# Fitting a minibinder to a HEPN domain protein

How can a small protein cover a surface where oily side chains lie among charged ones? It must bury the first kind without stranding the second. That is the problem posed by this largely helical site on the pEK499-p136 HEPN domain-containing protein of Acetobacter nitrogenifigens.

Target sequence, possibly one domain of the protein: MADAYPNAKGRALIFPRAMCLMTAVDLLAKMYDGKDEDKRAGDRFKDFIKFALPTEIYGEDIGATIYEFRNALHHSYQMPVPKSNGKGMQRFFSLIYEVDNHKVSTDLGSKILINFPALHKACEVGFESFKKRLETTNLLSTRQGFEEMFSKYGWMSIG

Starting binder, 83 residues: MSIKEKAQALIATKGFEGAESVQEFVDFALENKDEFGLTEEDEKELKGIDFSKISEENPPENRKEGIIILLEAIMAILRILNQ

Folding the sequences together gives this model.
């Protein structure tokens, strides 16, 4: 609820939490995509979200929105620059904490709200979906790349 | 800053770099379970993660099982950090 976000100390704690979620998505997107090339980071992130989250619940553009938010976490939340205007209008993300609000994002025009509890739940849904698909399929479109990413990231050295 | 906040900052900075870093966090949380406020259920969940199945002794033939283990570990870490 809004009361669970009462002061600057509580708000400061949700930024690292959001970043932890985003770094988990980054790793799993590499496993899904079968490639870890830096130039594909945005595309694989969005491809993973589209694969893992039902668009009828979260929307067609949710992957792009979450990826833009992920990048804004690196740049003090003054990103992204508006894509299609010639006037240089700035848009901002604002991270909020509303337990009973199930919408991950709310576009208020100059501000896009990201609701942390809903974001966390969306990530859990996506991770469970990926897990279930791994149990039932081989992800044929990325089989060789998946094995390469697992060999690089998915096992531990004997130390 | 609490141990949980320090762990959040470390993960936010370095990211999840693969199975080894995920296991290191699980071990760290278990070693410091009182400071993390782990419930008996949290501890059971973390102890149930069998990282031996994703070591160099478990080559690519176990890739699905290994990734599922990694996913379960990551989800548990994120639940603990977000409590």
């Amino acid at each position: 609820m809004a009361d669970a976000y009462p002061n600057a100390k509580g708000r400061a704690l949700i930024f690292p939490r959001a970043m932890c979620l985003m770094t988990a998505v980054d790793l799993l997107a590499k496993m899904y995509d079968g490639k870890d090339e830096d130039k594909r980071a945005g595309d694989r992130f969005k491809d993973f979200i589209k694969f893992a989250l039902p668009t009828e619940i979260y929307g067609e553009d949710i992957g792009a929105t979450i990826y833009e938010f992920r990048n804004a976490l690196h740049h003090s939340y003054q990103m992204p620059v508006p894509k299609s205007n010639g006037k240089g209008m700035q848009r901002f993300f604002s991270l909020i904490y509303e337990v009973d609000n199930h919408k991950v994002s709310t576009d208020l025009g100059s501000k896009i709200l990201i609701n942390f509890p809903a974001l966390h739940k969306a990530c859990e849904v996506g991770f469970e979906s990926f897990k279930k698909r791994l149990e039932t399929t081989n992800l044929l479109s990325t089989r060789q790349g998946f094995e390469e990413m697992f060999s690089k990231y998915g096992w531990m050295s004997i130390g | 800053m609490s141990i949980k906040e320090k762990a959040q900052a470390l993960i936010a900075t370095k990211g999840f770099e693969g199975a080894e870093s995920v296991q290191e966090f699980v071990d760290f949380a278990l070693e410091n379970k009182d400071e993390f406020g782990l419930t008996e259920e949290d501890e059971k969940e973390l102890k149930g993660i069998d990282f031996s199945k994703i070591s160099e002794e478990n080559p690519p033939e176990n890739r699905k099982e290994g990734i599922i283990i990694l996913l379960e570990a990551i989800m548990a870490i994120l639940r603990i950090l977000n409590q």

All structures and outcomes here are computed, with binding judged from a model of each variant's interface rather than measured. Every change is made in the binder, and each variant is compared with the parent sequence, the best design so far.

## Variant 1

Problem: Binder Arg63 forms a salt bridge with target Glu147, while Ser55 and Arg79 only graze the target. Does changing serine 55 to asparagine, arginine 63 to glutamate and arginine 79 to proline weaken the predicted interaction?

Solution: Yes, greatly. Glu63 puts like charge beside target Glu147, and proline may disrupt the binder's fourth helix. Either could contribute.

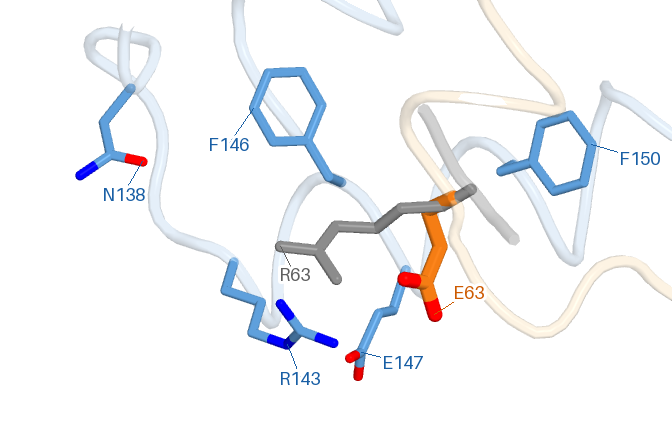
Arginine 63 to glutamate near target Glu147 and Phe150, with the old side chain gray, the new one orange and target residues blue. The close-ups each come from a single predicted structure, whose polar contacts are dashed; the text counts only contacts that most of the models share.

## Variant 2

Problem: Binder Pro59 has no stable contact, and Leu78 rests against target Cys20, Leu21 and Phe127. Could changing proline 59 to leucine and leucine 78 to phenylalanine boost binding?

Solution: No, predicted binding falls sharply. Leu59 reaches target Phe150 and Trp155, while Phe78 trades Phe127 for Ala24. The ring may fit poorly, or the loop may miss proline's rigidity.

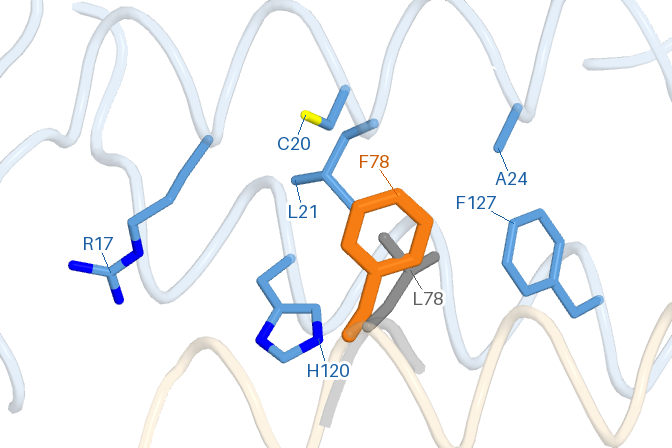
Leucine 78 to phenylalanine among target Cys20, Leu21, Ala24 and Phe127.

## Variant 3

Problem: Binder Glu56 touches target Trp155 and Ile158, and Arg63 pairs with Glu147. True or false: changing glutamate 56 to glutamine and arginine 63 to lysine would boost affinity.

Solution: False; predicted affinity goes down. Gln56 only skims the target, and Lys63 keeps the charge but loses the salt bridge, perhaps through shorter reach.

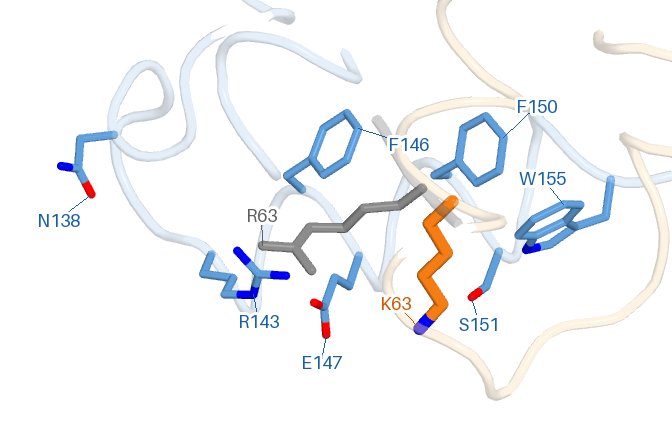
Arginine 63 to lysine near target Glu147 and Phe150.

## Variant 4

Problem: Binder Ala12 sits against target Met19, and Leu81 brushes Arg17 and Cys20. Does changing alanine 12 to lysine and leucine 81 to arginine weaken the modelled interaction?

Solution: Yes, severely. The binder shifts, and neither new residue holds a contact. Long, positive side chains probably suit this partly oily patch near target Arg17 poorly.

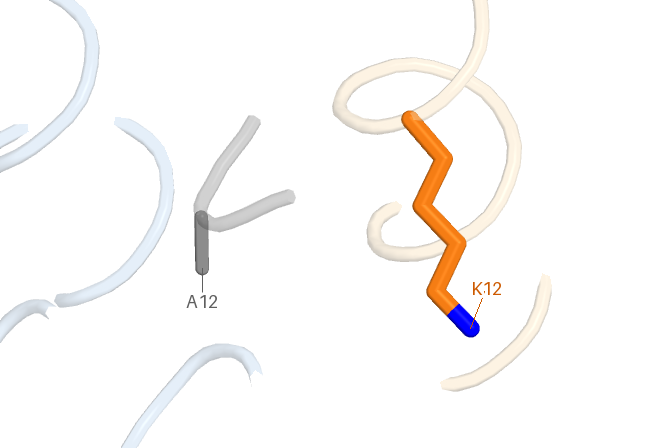
Alanine 12 to lysine, with the old binder overlaid on the new pose and no target residue close enough to draw.

## Variant 5

Problem: Binder Phe16 covers target Thr23, Ala24 and Leu27, while Leu71 meets Leu28, Phe127, Phe130 and Lys131. Could changing phenylalanine 16 to valine and leucine 71 to tryptophan strengthen binding?

Solution: No, predicted binding is much weaker. Val16 retains only target Thr23, and Trp71 moves toward Ala24 and Cys123 as the binder repositions. One side chain seems too small, the other too bulky.

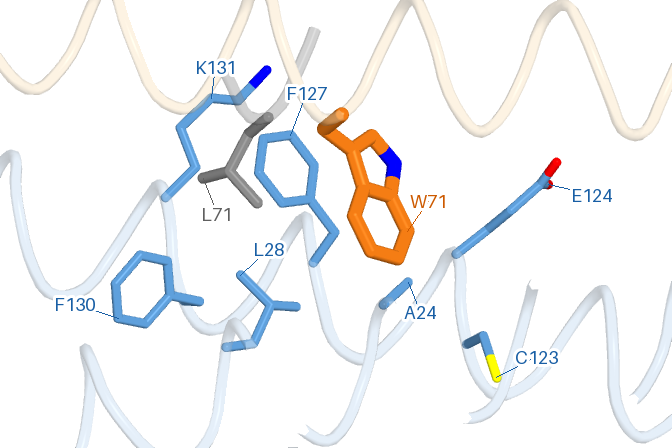
Leucine 71 to tryptophan among target Ala24, Leu28, Cys123 and Phe127.

## Variant 6

Problem: Binder Ala12 touches target Met19, and Glu57 touches Ile158. True or false: changing alanine 12 to valine and glutamate 57 to aspartate would raise affinity.

Solution: False; predicted affinity stays about level, so the parent sequence remains. Val12 keeps target Met19, while Asp57 lets go of Ile158, suggesting that contact matters little.

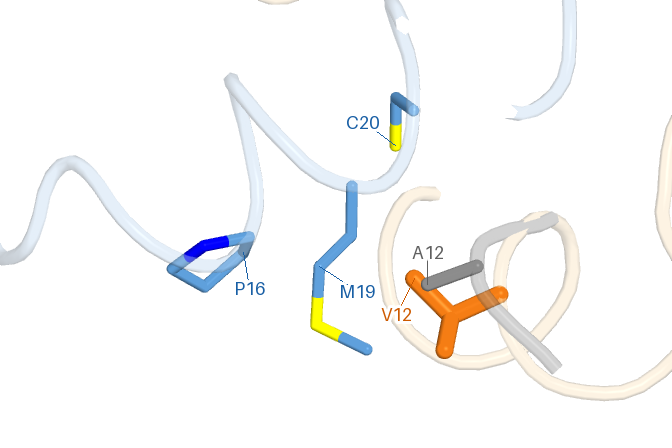
Alanine 12 to valine beside target Pro16, Met19 and Cys20.

## Variant 7

Problem: Binder Ala19 lies against target Gly154 and shares a backbone hydrogen bond with Tyr153; Leu81 grazes Arg17 and Cys20. Does changing alanine 19 to serine and leucine 81 to tyrosine loosen the predicted interaction?

Solution: Yes, it weakens. Ser19 adds a hydrogen bond to the backbone of target Gly154, but Tyr81 finds no lasting partner. The new bond may not repay the cost of taking a hydroxyl out of water.

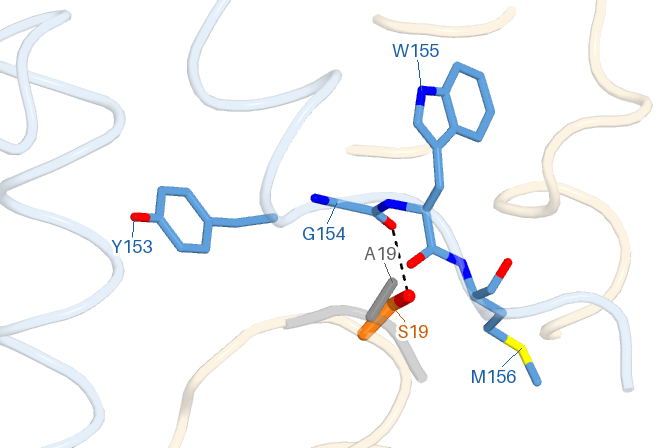
Alanine 19 to serine beside target Tyr153 and Gly154.

## Variant 8

Problem: Binder Ala12 and Ala19 rest on target Met19 and Gly154, respectively. Could changing alanine 12 to serine and alanine 19 to phenylalanine improve binding?

Solution: No, modelled binding drops steeply. Both positions keep their partners, and although binder Leu71 loses target Phe130, the contacts do not explain so large a fall.

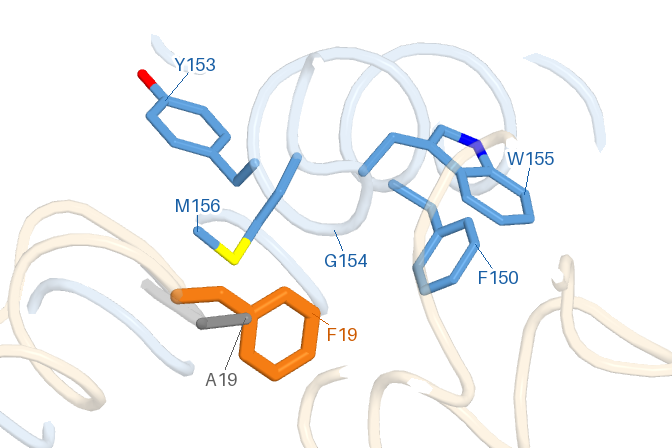
Alanine 19 to phenylalanine near target Tyr153, Gly154 and Trp155.

## Variant 9

Problem: Binder Ile11 touches target Cys20, and Ile68 spans Lys131, Leu134 and Glu135. True or false: changing isoleucine 11 to valine and isoleucine 68 to alanine would increase affinity.

Solution: False; computed affinity declines. Val11 keeps target Cys20, but Ala68 reaches only Lys131, probably leaving nonpolar surface uncovered.

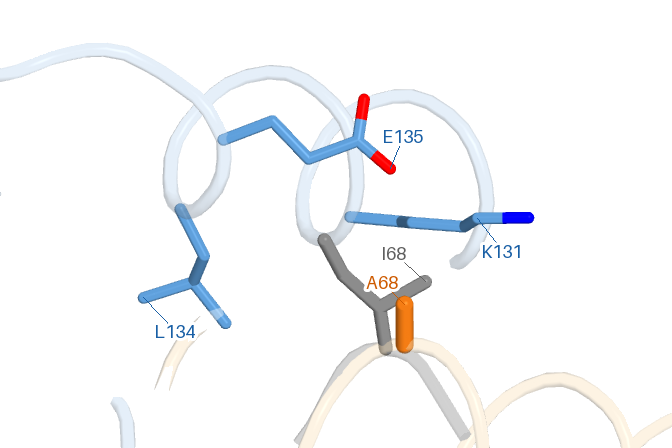
Isoleucine 68 to alanine opposite target Lys131, Leu134 and Glu135.

## Variant 10

Problem: Binder Ala9 has no regular partner, Ile67 touches target Met31, Phe146 and Phe150, and Asn82 meets Arg17, Phe116 and His120. Does changing alanine 9 to glutamate, isoleucine 67 to methionine and asparagine 82 to leucine weaken the predicted interaction?

Solution: No, it tightens, and this becomes the parent sequence. Glu9 reaches target Pro16, Met67 adds Leu134, and Leu82 gains Cys20, Leu21 and a backbone hydrogen bond to Arg17. Fuller nonpolar burial is a plausible cause, though no single change can be credited.

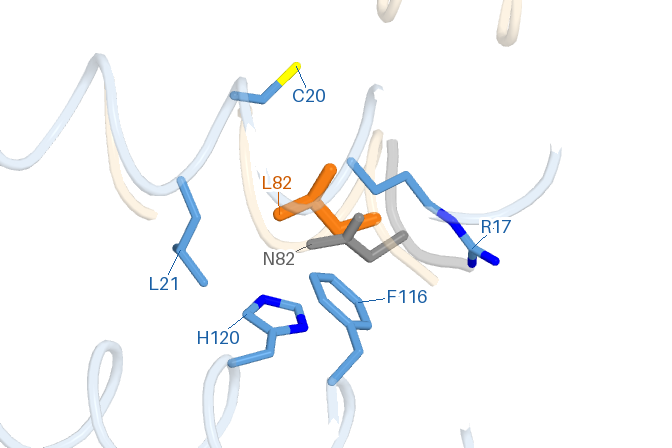
Asparagine 82 to leucine among target Arg17, Cys20, Leu21 and Phe116.

## Variant 11

Problem: Binder Leu70 skims target Tyr153 and Gly154, while Leu78 contacts Cys20, Leu21 and Phe127. Could changing leucine 70 to serine and leucine 78 to isoleucine boost binding?

Solution: No, predicted binding suffers heavily. The binder shifts, with Ser70 touching target Phe150 and Ile78 only Ala24. Position 78 may need leucine's particular shape, or polar serine may unsettle the binder's packing.

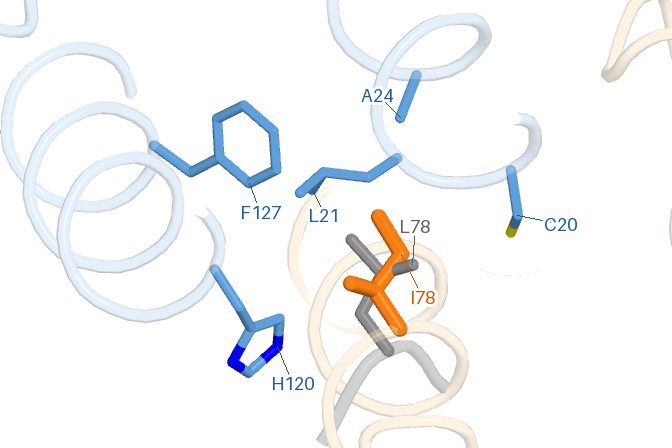
Leucine 78 to isoleucine near target Cys20, Leu21, Ala24 and Phe127.

## Variant 12

Problem: Binder Thr13 touches target Tyr77, and Phe51 touches Met156. True or false: changing threonine 13 to phenylalanine and phenylalanine 51 to leucine would boost affinity.

Solution: False; modelled affinity is essentially unaffected, and the parent sequence stands. Phe13 loses target Tyr77, while Leu51 keeps Met156, which apparently needs no aromatic partner.

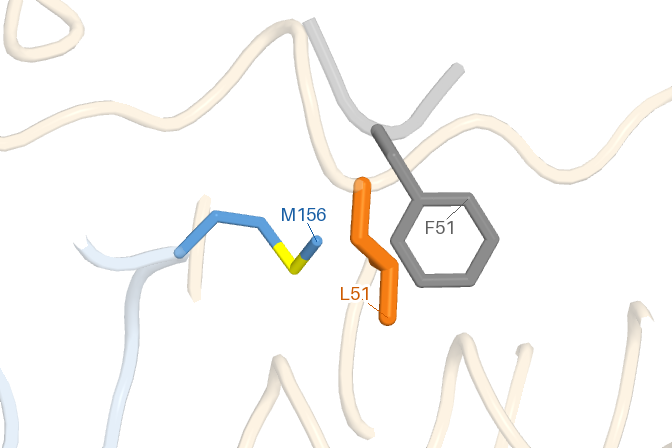
Phenylalanine 51 to leucine beside target Met156.

## Variant 13

Problem: Binder Phe16 covers target Thr23, Ala24 and Leu27, and Leu71 touches Leu28, Phe130 and Lys131. Does changing phenylalanine 16 to tyrosine and leucine 71 to methionine weaken the computed interaction?

Solution: Yes, by a wide margin. Tyr16 loses target Thr23, although Met71 adds Phe127. A hydroxyl on a mostly oily patch, or methionine's flexibility, may be costly.

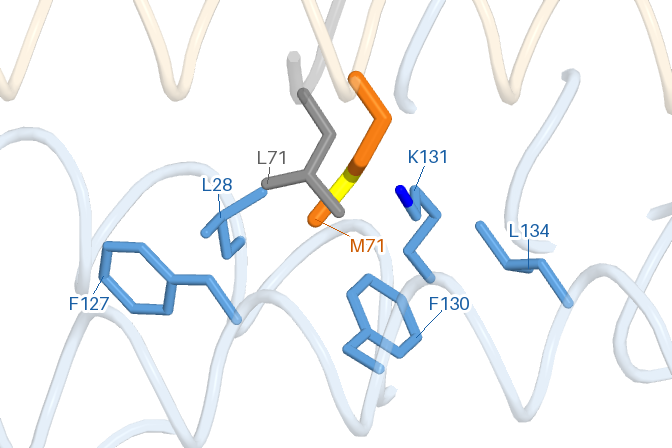
Leucine 71 to methionine among target Leu28, Phe127, Phe130 and Lys131.

## Variant 14

Problem: Binder Phe25 has no steady target contact, and Leu71 meets target Leu28, Phe130 and Lys131. Could changing phenylalanine 25 to tyrosine and leucine 71 to isoleucine strengthen binding?

Solution: Yes, predicted binding improves, and both changes carry forward. Tyr25 still has no partner, and Ile71 keeps target Phe130 and Lys131 but loses Leu28. The contacts offer no clear explanation, though compact isoleucine may seat the helix better.

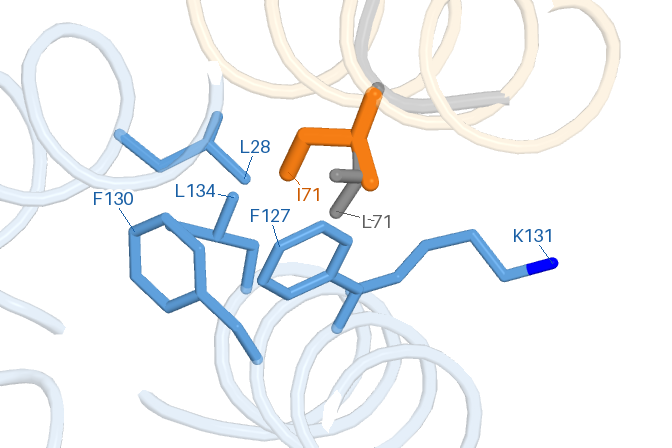
Leucine 71 to isoleucine near target Leu28, Phe130 and Lys131.

## Variant 15

Problem: Binder Ile11 touches target Cys20, Phe16 covers Thr23, Ala24 and Leu27, and Glu20 meets Met156 and Ser157. True or false: changing isoleucine 11 to valine, phenylalanine 16 to alanine and glutamate 20 to aspartate would raise affinity.

Solution: False; predicted affinity plunges. Val11 moves to target Met19 and His74, Ala16 to Asp26 and Lys30, and Asp20 keeps only Ser157. Losing the ring probably removes a nonpolar anchor.

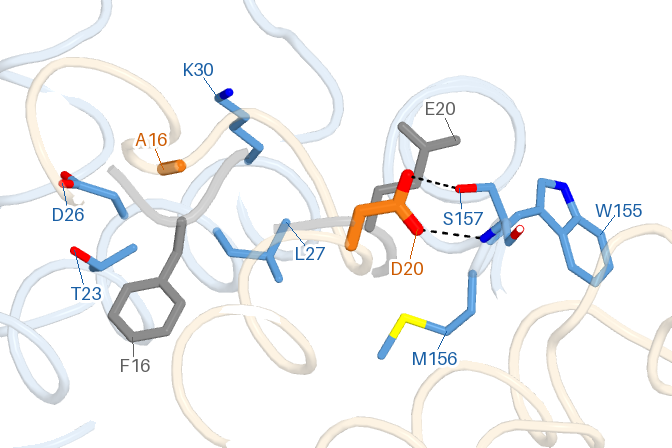
Phenylalanine 16 to alanine and glutamate 20 to aspartate near target Asp26, Lys30 and Ser157, with the old binder overlaid on the new pose.

## Variant 16

Problem: Binder Glu56 touches target Trp155, and Ile71 contacts Phe130 and Lys131. Does changing glutamate 56 to valine and isoleucine 71 to tyrosine weaken the predicted interaction?

Solution: Yes, drastically. Val56 adds target Met156 and Ser157, while Tyr71 hydrogen-bonds to Glu128 and the Phe127 backbone but leaves Phe130. As with tryptophan, the ring may be too large for this hollow.

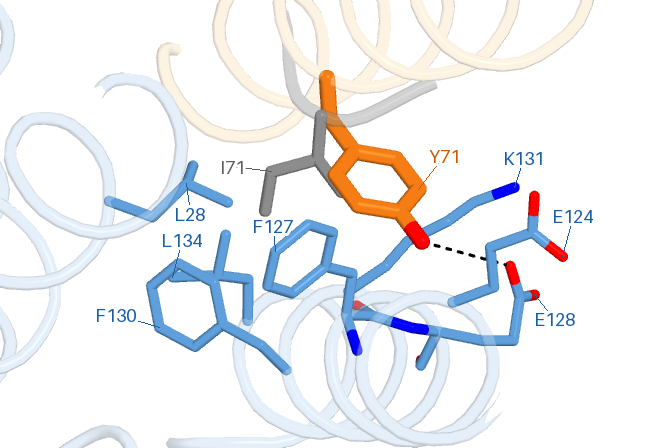
Isoleucine 71 to tyrosine among target Phe127, Glu128, Phe130 and Lys131.

## Variant 17

Problem: Binder Ala29 holds no target contact, while Ile54 touches target Phe150, Gly154 and Met156, sharing a backbone hydrogen bond with Met156. Could changing alanine 29 to leucine and isoleucine 54 to valine improve binding?

Solution: Yes, modelled binding rises, giving a new parent sequence. Neither new residue has a stable target contact. Binder Ala19 and Gln23 also release the target's terminal loop, while Ile71 gains target Met31. Repacking within the binder may favor the helical contacts.

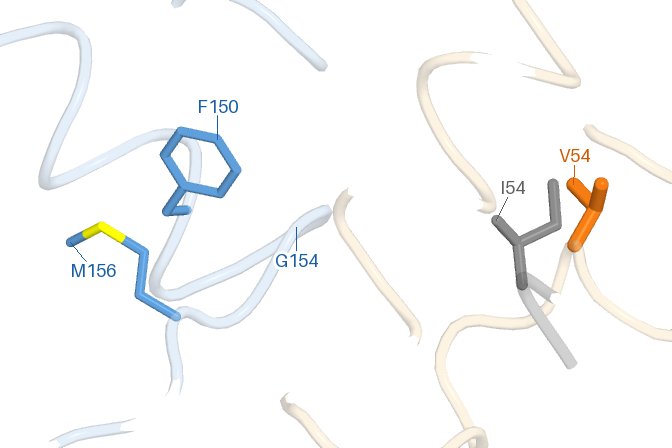
Isoleucine 54 to valine near target Phe150, Gly154 and Met156.

## Variant 18

Problem: Binder Phe16 covers target Thr23, Ala24 and Leu27, Val22 grazes Leu27, and Glu72 forms a salt bridge with Lys131. True or false: changing phenylalanine 16 to tyrosine, valine 22 to proline and glutamate 72 to arginine would boost affinity.

Solution: False; predicted affinity falls far. The binder shifts, Tyr16 keeps its neighbors, Pro22 meets target Trp155, and Arg72 loses the salt bridge. Charge reversal, proline in the second helix and the added hydroxyl are all possible causes.

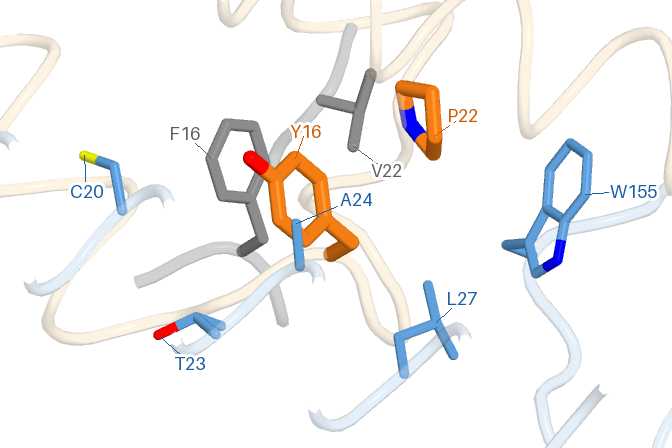
Phenylalanine 16 to tyrosine and valine 22 to proline near target Thr23, Ala24, Leu27 and Trp155.

## What this target wants

The best design is variant 17, which includes the changes from variants 10 and 14. Its interface is confidently modelled, and its predicted binding is far better than that of the starting binder.

Final sequence: MSIKEKAQELIATKGFEGAESVQEYVDFLLENKDEFGLTEEDEKELKGIDFSKVSEENPPENRKEGMIILIEAIMAILRILLQ

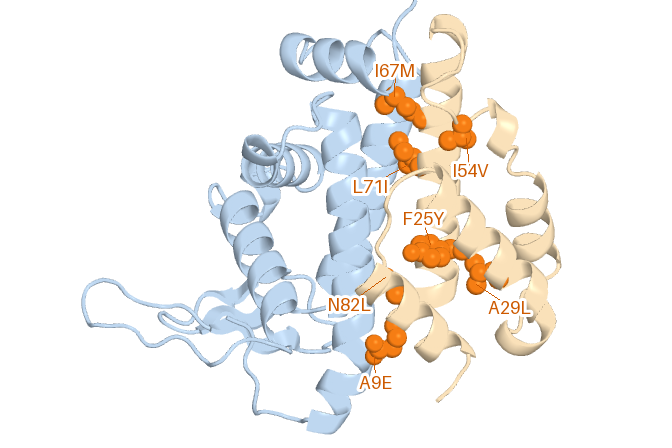
The final complex, with the target pale blue, the binder pale orange and side chains that differ from the start shown as orange spheres.

Because changes came in groups, preferences at single positions are inferences. The predictions favor a stripe of medium-sized nonpolar side chains along the binder's fourth helix. Met67 covers target Met31, Leu134 and Met149; Ile68 spans Lys131, Leu134 and Glu135; and Ile71 meets Met31, Phe130 and Lys131. Further along, Met75 and Leu78 share target Phe127, and Leu82 lies against Arg17, Cys20, Phe116 and His120. Beside this stripe, binder Glu72 supplies a negative partner for target Lys131.

On the binder's first helix, the predictions favor Ile11 against target Cys20 and a small nonpolar residue at 12 against Met19. In the following loop, they favor phenylalanine at 16 over target Thr23, Ala24 and Leu27. Much of the contact with the target's terminal loop appears dispensable.

The predictions argue against aromatic rings at binder positions 71 and 78, replacing Phe16, shrinking Ile68, reversing the charge at 63 or 72, and placing proline in helices. Fit appears to matter more here than additional contacts.